Interviewer: What surface does this antibody Fv cover on its target, a HIT domain-containing protein? Here are the sequences.

Target: MPDIPLDPRLVADSYPLTELPLCQLRLMDDSRYLWLILIPRRAGVSEVFELSPEDQHQLWREAAIIGKAIKAHRDGDKLNIASLGNMVPQLHIHVIVRHQGDAAWPGPVWGQGQAEPYDKEYLAEVRERVLAIVSGIRFSD

Starting Fv: VH: QITLKESGPTLVKPTQTLTLTCTFSGFSLPLKTEDFSWIRQPPGKALEWLALIDYNDKTYNNPSLKSRLTVTKDTSKNQVVLTMTNMDPVDTATYYCARSEKGGYFDYWGQGTLVTVSS VL: DIQMTQSPSSLSTSVGDRVTITCRASQGIVAGLAWYQQKPGKAPKLLIYEASFLQSGVASRFSGSGSGTDFTFTISSLQPEDVATYFCQQYYSFPLTFGQGTKLEIK

A model of the two together, with the target as the first chain:
Amino acid sequence: MPDIPLDPRLVADSYPLTELPLCQLRLMDDSRYLWLILIPRRAGVSEVFELSPEDQHQLWREAAIIGKAIKAHRDGDKLNIASLGNMVPQLHIHVIVRHQGDAAWPGPVWGQGQAEPYDKEYLAEVRERVLAIVSGIRFSD
Amino acid sequence: QITLKESGPTLVKPTQTLTLTCTFSGFSLPLKTEDFSWIRQPPGKALEWLALIDYNDKTYNNPSLKSRLTVTKDTSKNQVVLTMTNMDPVDTATYYCARSEKGGYFDYWGQGTLVTVSS
Amino acid sequence: DIQMTQSPSSLSTSVGDRVTITCRASQGIVAGLAWYQQKPGKAPKLLIYEASFLQSGVASRFSGSGSGTDFTFTISSLQPEDVATYFCQQYYSFPLTFGQGTKLEIK
């Protein structure tokens, strides 16, 4: 597996969960939402179209499959999938379970209030659940 | 700027309770992300993480020592306190106080204090 | 518990040489790994976090790499002041655990 450097801001704002076939999967440190990011293990990539067509397909497959599973787990009202990068240019895809009445509803989660850092026990609980979900899924054809 | 200093007894008899105090400075209050840990190192051996107290005063103990450890924090005194019961000669080690900002890597350490457990 | 195994346990080499120390986790920790330097009678000093990020104020001759279970720490050109014991530490999950250390000496 190629080793790629992560932007320090991605590291500072999130916890590692696991590695998927293409992406490193991380949990954003804001317990108000189940908020994941997928970071393709490809050096020097800032935009989705800089990935090969095969990697673009795999990225979407990983985001969609994980998104479906975590939305079901949390009985979410919506899933938000986004690629921003205005502050952190390294390509990373947000996958966020949304509920009516969550802190930012119906707006996007960015810029809404202050992040609520994870309790260590709750973080372990969420990590364990996401790992269990991932172990039951096949991400490659 | 950011400093940590351990204080307490250097010699303890078997079965006694050890109390160590970590005095910290250079942090803005209220603490938002600062976690404090106690870590020990027996002479010539690896470091062992003992316990962590987070910014909300929630505590996490190493399961191997769970019932023996109590960690408290008094931010009005800038202190984190470790209490360890039923000391045994195998607990002889240098005890460190250390800080992590958002996880378990330790960017600031106290100088450490050697605690010898001997009759 | 996640066990961290370092190799070699000790190493003796010359000033200017490239030094490589490895650390293996008993299960995947992604990049939740730090490297420390500890000189005799002193507390550990953080050198590297998240497997590859150099801590502020640390010399650029130090570097780290790896992900998953296998990690490498490198000193590109050994200096006399680098004589120390080096430890890895995982922070992926509790309890936090350390490698047993690698004692580095100069011939």

Designer: It covers two neighbouring patches. One runs from target Leu6 through a short helix into strands bearing Tyr15, Pro16 and Arg26, with Asp29 on a loop. The other is a loop and helix holding Pro117, Asp119, Lys120, Glu121 and Arg127. Every structure and binding effect here is computed, not measured.

Binder residues carry HC or LC, for heavy or light chain, and unprefixed residues are the target's. Numbering is sequential along each chain. Each mutant is built on and compared with the baseline, the best design so far.

Interviewer: How does HC D54Q + LC V30W change binding?

Designer: It erodes predicted binding, so the start remains the baseline. LC Val30, in CDR-L1, rests against Pro16, Thr18 and Gln24, while HC Asp54, in CDR-H2, only grazes Lys120. The mutant has no reliable pose. Tryptophan may be too bulky there, but the two swaps can't be separated.

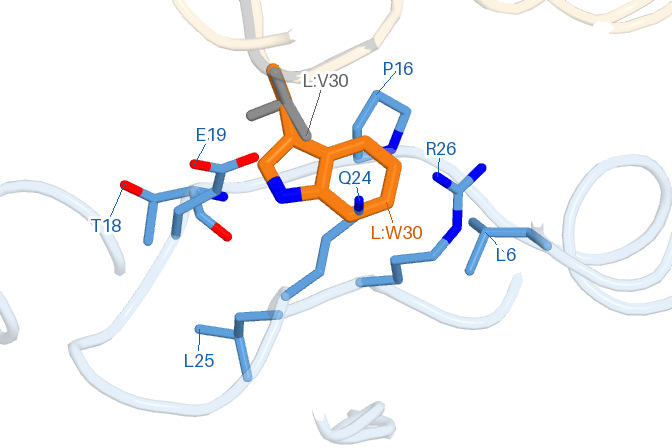
LC V30W laid onto the baseline pose near target Pro16, Thr18 and Gln24, with the old side chain gray, the new one orange and target residues blue. Only one of the repeated predictions is pictured each time, with dashes for its possible hydrogen bonds; some don't hold up in repeat predictions, and the text doesn't count them.

Interviewer: Does HC T33R + LC G32L compromise binding?

Designer: No, it is predicted to strengthen it greatly, and this becomes the baseline. Neither old residue makes a steady contact. Now HC Arg33, in CDR-H1, forms a salt bridge with Asp29 and lies against Pro117, while LC Leu32, in CDR-L1, covers Pro16. The longer side chains seem to reach unused surface, one matching a charge and the other a nonpolar ring. The pose also shifts, and neither swap can take sole credit.

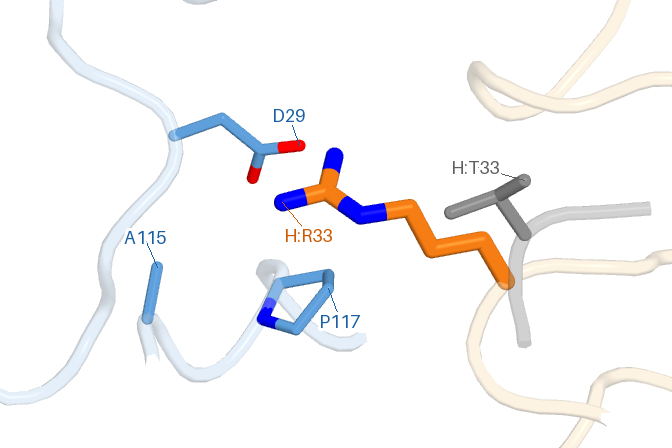
HC T33R with target Asp29, Ala115 and Pro117.

Interviewer: What does HC K102V do to binding?

Designer: It severely impairs predicted binding, so the lysine stays. From CDR-H3, HC Lys102 hydrogen-bonds to the backbone of Val11 and Ser14 and leans on Tyr15, although it sits near the like charge of Arg26. The mutant's placement is uncertain, but a short, nonpolar valine presumably can't replace those bonds.

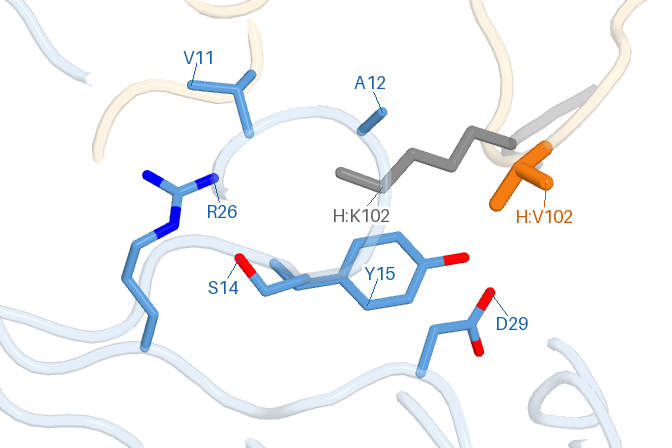
HC K102V laid onto the baseline pose, with target Val11, Ser14, Tyr15 and Arg26.

Interviewer: Does LC Y92R raise, lower or preserve binding?

Designer: It lowers it sharply in the prediction, and the baseline holds. LC Tyr92, in CDR-L3, lies against Arg127 and hydrogen-bonds to it through its own backbone. Arginine still touches Arg127, but loses that bond and puts two positive charges together, which probably repel.

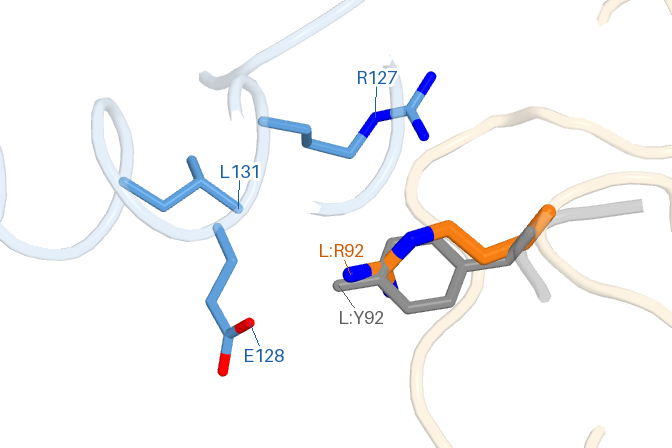
LC Y92R with target Arg127, Glu128 and Leu131.

Interviewer: After HC G103A + LC Y92R, how well does the Fv bind?

Designer: Much less well than before, by prediction, so neither swap is kept. HC Gly103, in CDR-H3, just brushes Lys120, and the mutant gives no dependable pose. Replacing the tyrosine beside Arg127 is already very costly alone, so this says little about the alanine.

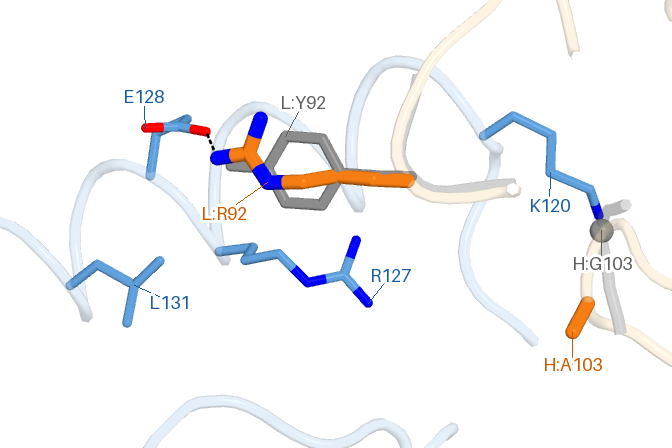
LC Y92R + HC G103A with target Lys120, Arg127, Glu128 and Leu131.

Interviewer: Does binding rise after HC Y55N + LC F53V?

Designer: No, predicted binding stays about flat, and the baseline is unchanged. In CDR-H2, HC Tyr55 touches Pro117, whereas asparagine finds no lasting partner. In CDR-L2, LC Phe53 covers Leu6 and Val11, whereas valine scarcely reaches Val11. Both rings go at little net cost, which suggests their contacts are secondary.

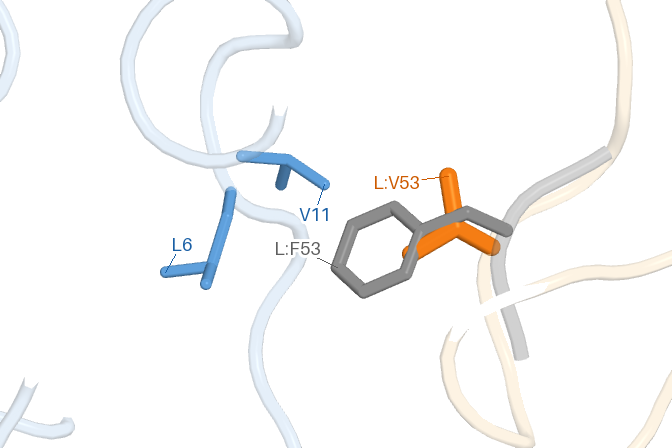
LC F53V with target Leu6 and Val11.

Interviewer: How does LC E50T change binding?

Designer: It badly erodes computed binding, so the glutamate remains. LC Glu50, in CDR-L2, sits against Pro16 and forms a salt bridge with Arg26. No trustworthy pose emerges for threonine, but it is shorter and uncharged, so losing that bridge is the likely cause.

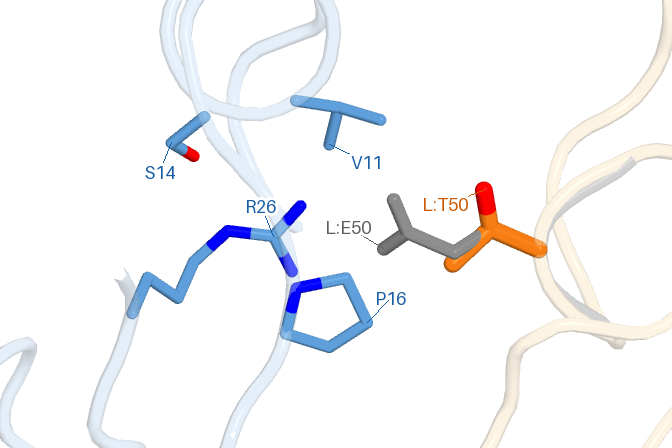
LC E50T laid onto the baseline pose, with target Val11, Ser14, Pro16 and Arg26.

Interviewer: Tell me if HC G103D compromises binding.

Designer: It doesn't; it strengthens predicted binding and joins the baseline. Where glycine hardly meets Lys120, aspartate settles against Tyr15, so the gain may come from added packing, as no new salt bridge appears. Elsewhere, HC Lys102 is no longer close to the positive Arg26, which could also help, and LC Tyr92 gives up its backbone bond to Arg127.

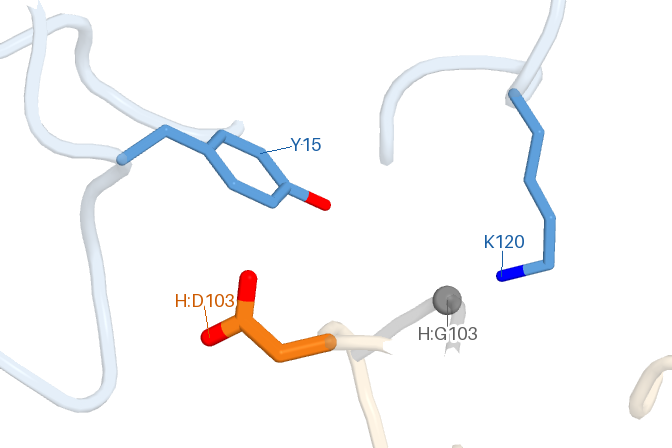
HC G103D with target Tyr15 and Lys120.

Interviewer: Explain what HC L52D + LC Y49H does to binding.

Designer: It is predicted to impair it heavily, and both swaps are dropped. HC Leu52, in CDR-H2, presses against Lys120, and aspartate turns that contact into a salt bridge. LC position 49, in the framework, skims Val11 either way, and LC Leu32 gains contact with Arg127. These contacts don't explain the loss. Perhaps burying a charge costs more than the bridge repays, but the histidine could also be responsible.

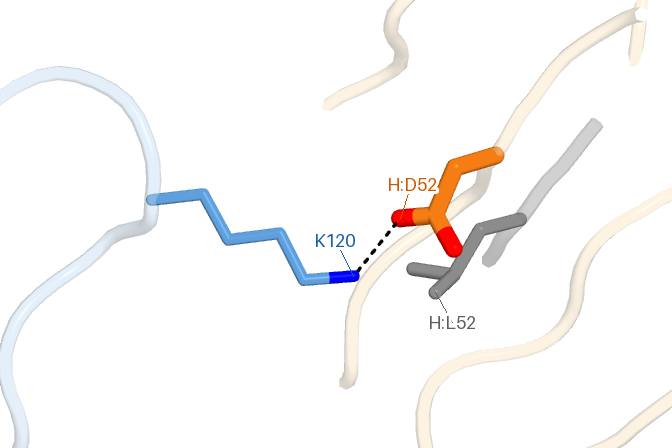
HC L52D with target Lys120.

Interviewer: Is binding raised, lowered or preserved by HC Y60S?

Designer: Greatly lowered, as modelled, so the tyrosine stays. HC Tyr60, in CDR-H2, hydrogen-bonds to Asp119 and lies across Lys120 and Glu121. The mutant can't be placed with confidence. Serine keeps a hydroxyl, but probably lacks the reach and surface the ring provides.

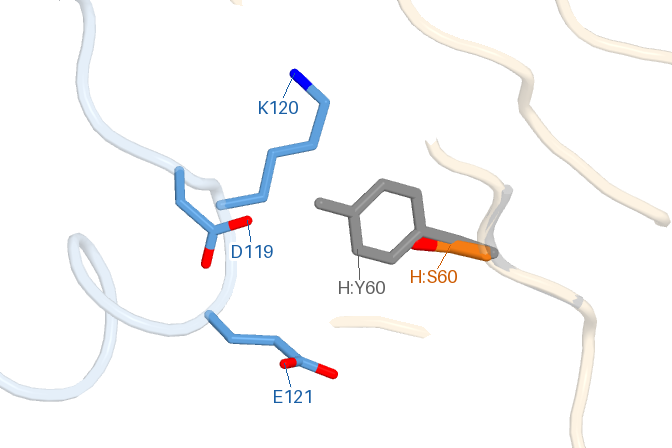
HC Y60S laid onto the baseline pose, with target Asp119, Lys120 and Glu121.

Interviewer: How well does the Fv bind after HC K58A?

Designer: It is expected to bind less well, so the baseline stands. HC Lys58, also in CDR-H2, forms salt bridges with both Asp119 and Glu121. Alanine makes no steady contact, and leaving that acidic pair without its lysine plausibly explains the drop.

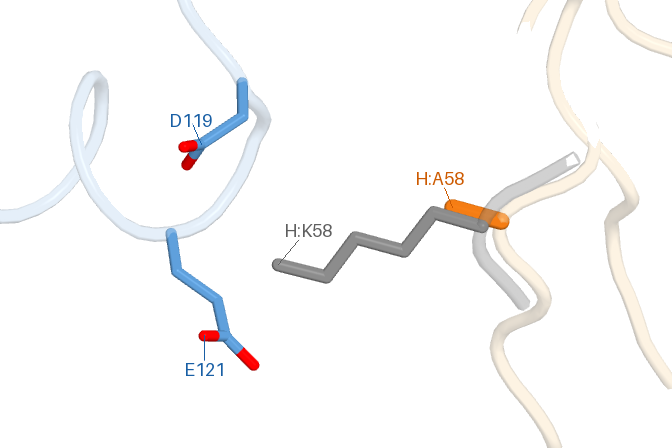
HC K58A with target Asp119 and Glu121.

Interviewer: Does binding rise with HC Y55D + HC Y60L?

Designer: No, predicted binding falls steeply, and neither is carried forward. HC Asp55 loses the Pro117 contact. HC Leu60 only grazes Glu121, giving up the tyrosine's packing and hydrogen bond, and HC Lys58 loses its bridge to Asp119. The earlier mutants point to HC position 60 as the main cause, though an acid at HC position 55 may contribute.

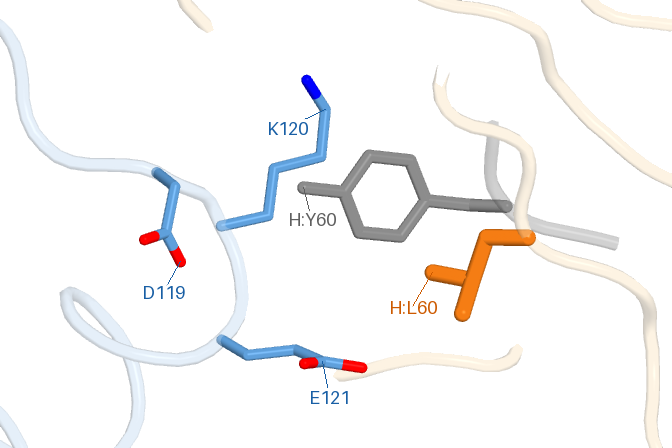
HC Y60L with target Asp119, Lys120 and Glu121.

Interviewer: How is binding changed by HC N56R + HC G104D?

Designer: The pair boosts predicted binding and enters the baseline. Neither old residue holds the target steadily. HC Asp104, in CDR-H3, now forms a salt bridge with Lys120, while HC Arg56, in CDR-H2, lightly touches Pro117 and Asp119. HC Arg33 also gains a hydrogen bond to Tyr15, and HC Lys102 loses its bond to Val11. The new bridge is a plausible reason, but neither swap is seen alone.

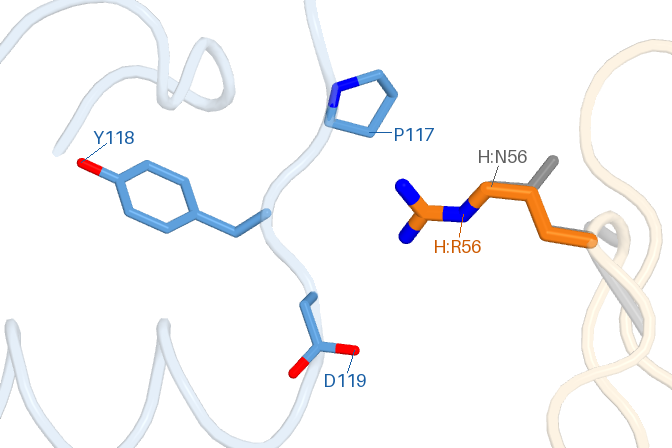
HC N56R with target Pro117, Tyr118 and Asp119.

Interviewer: Is binding compromised by HC R33D + HC R56S?

Designer: Yes, predicted binding is compromised, so both arginines stay. HC Asp33 loses the contacts with Tyr15, Asp29 and Pro117, and HC Ser56 loses the faint ones with Pro117 and Asp119. An acid is a poor partner for Asp29, so I suspect HC position 33 matters more, though the pair can't establish that.

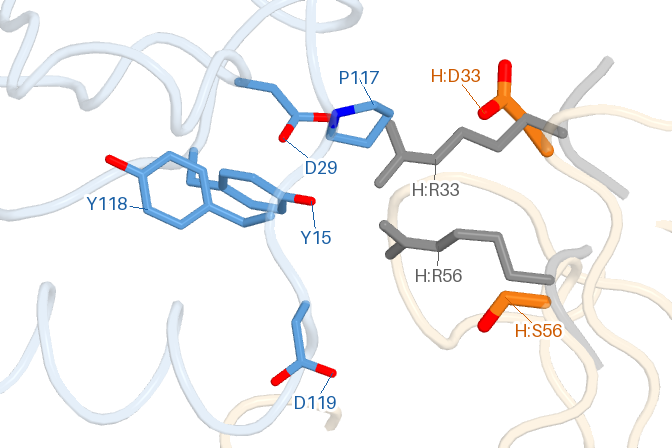
HC R33D + HC R56S with target Tyr15, Asp29, Pro117 and Asp119.

Interviewer: Which design ranks highest overall?

Designer: The one carrying HC T33R + HC N56R + HC G103D + HC G104D + LC G32L. It is predicted to bind far better than the start, and its interface is modelled with confidence.

Final Fv: VH: QITLKESGPTLVKPTQTLTLTCTFSGFSLPLKREDFSWIRQPPGKALEWLALIDYRDKTYNNPSLKSRLTVTKDTSKNQVVLTMTNMDPVDTATYYCARSEKDDYFDYWGQGTLVTVSS VL: DIQMTQSPSSLSTSVGDRVTITCRASQGIVALLAWYQQKPGKAPKLLIYEASFLQSGVASRFSGSGSGTDFTFTISSLQPEDVATYFCQQYYSFPLTFGQGTKLEIK

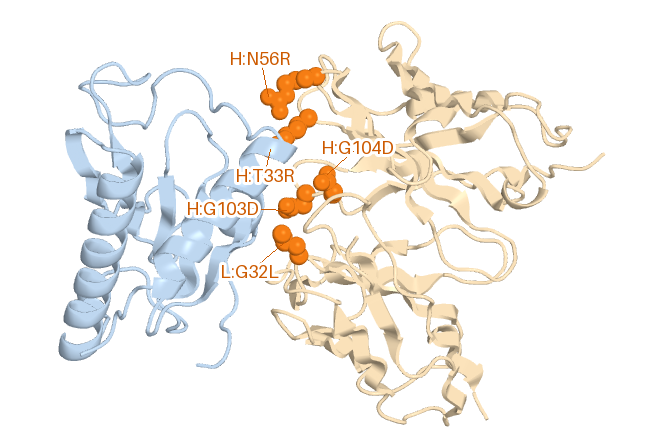
The whole final complex, with the target pale blue, the binder pale orange and side chains that differ from the start as orange spheres.

Interviewer: So what does this target want from a binder?

Designer: The predictions favor matched charges backed by close packing. Single swaps give the clearest support: lysine at HC 102 to reach the backbone around Ser14, glutamate at LC 50 for Arg26, and tyrosines at HC 60 and LC 92 to lie along Lys120 and Arg127. With smaller effects, they also support lysine at HC 58 for Asp119 and Glu121, and aspartate at HC 103 against Tyr15.

Paired swaps suggest, less certainly, arginine at HC 33 for Asp29, leucine at LC 32 over Pro16, and aspartate at HC 104 joining HC Asp35 at Lys120. The rings at HC 55 and LC 53 appear replaceable.

The predictions disfavor a positive charge facing Arg127 and shorter side chains at HC 58, HC 60, HC 102 or LC 50. They may also disfavor great bulk at LC 30 and an acid at HC 33 or HC 52. At HC 52, the design with leucine against Lys120 ranks far above the mutant with an extra salt bridge, so a new charge pair has to be weighed against the packing it replaces.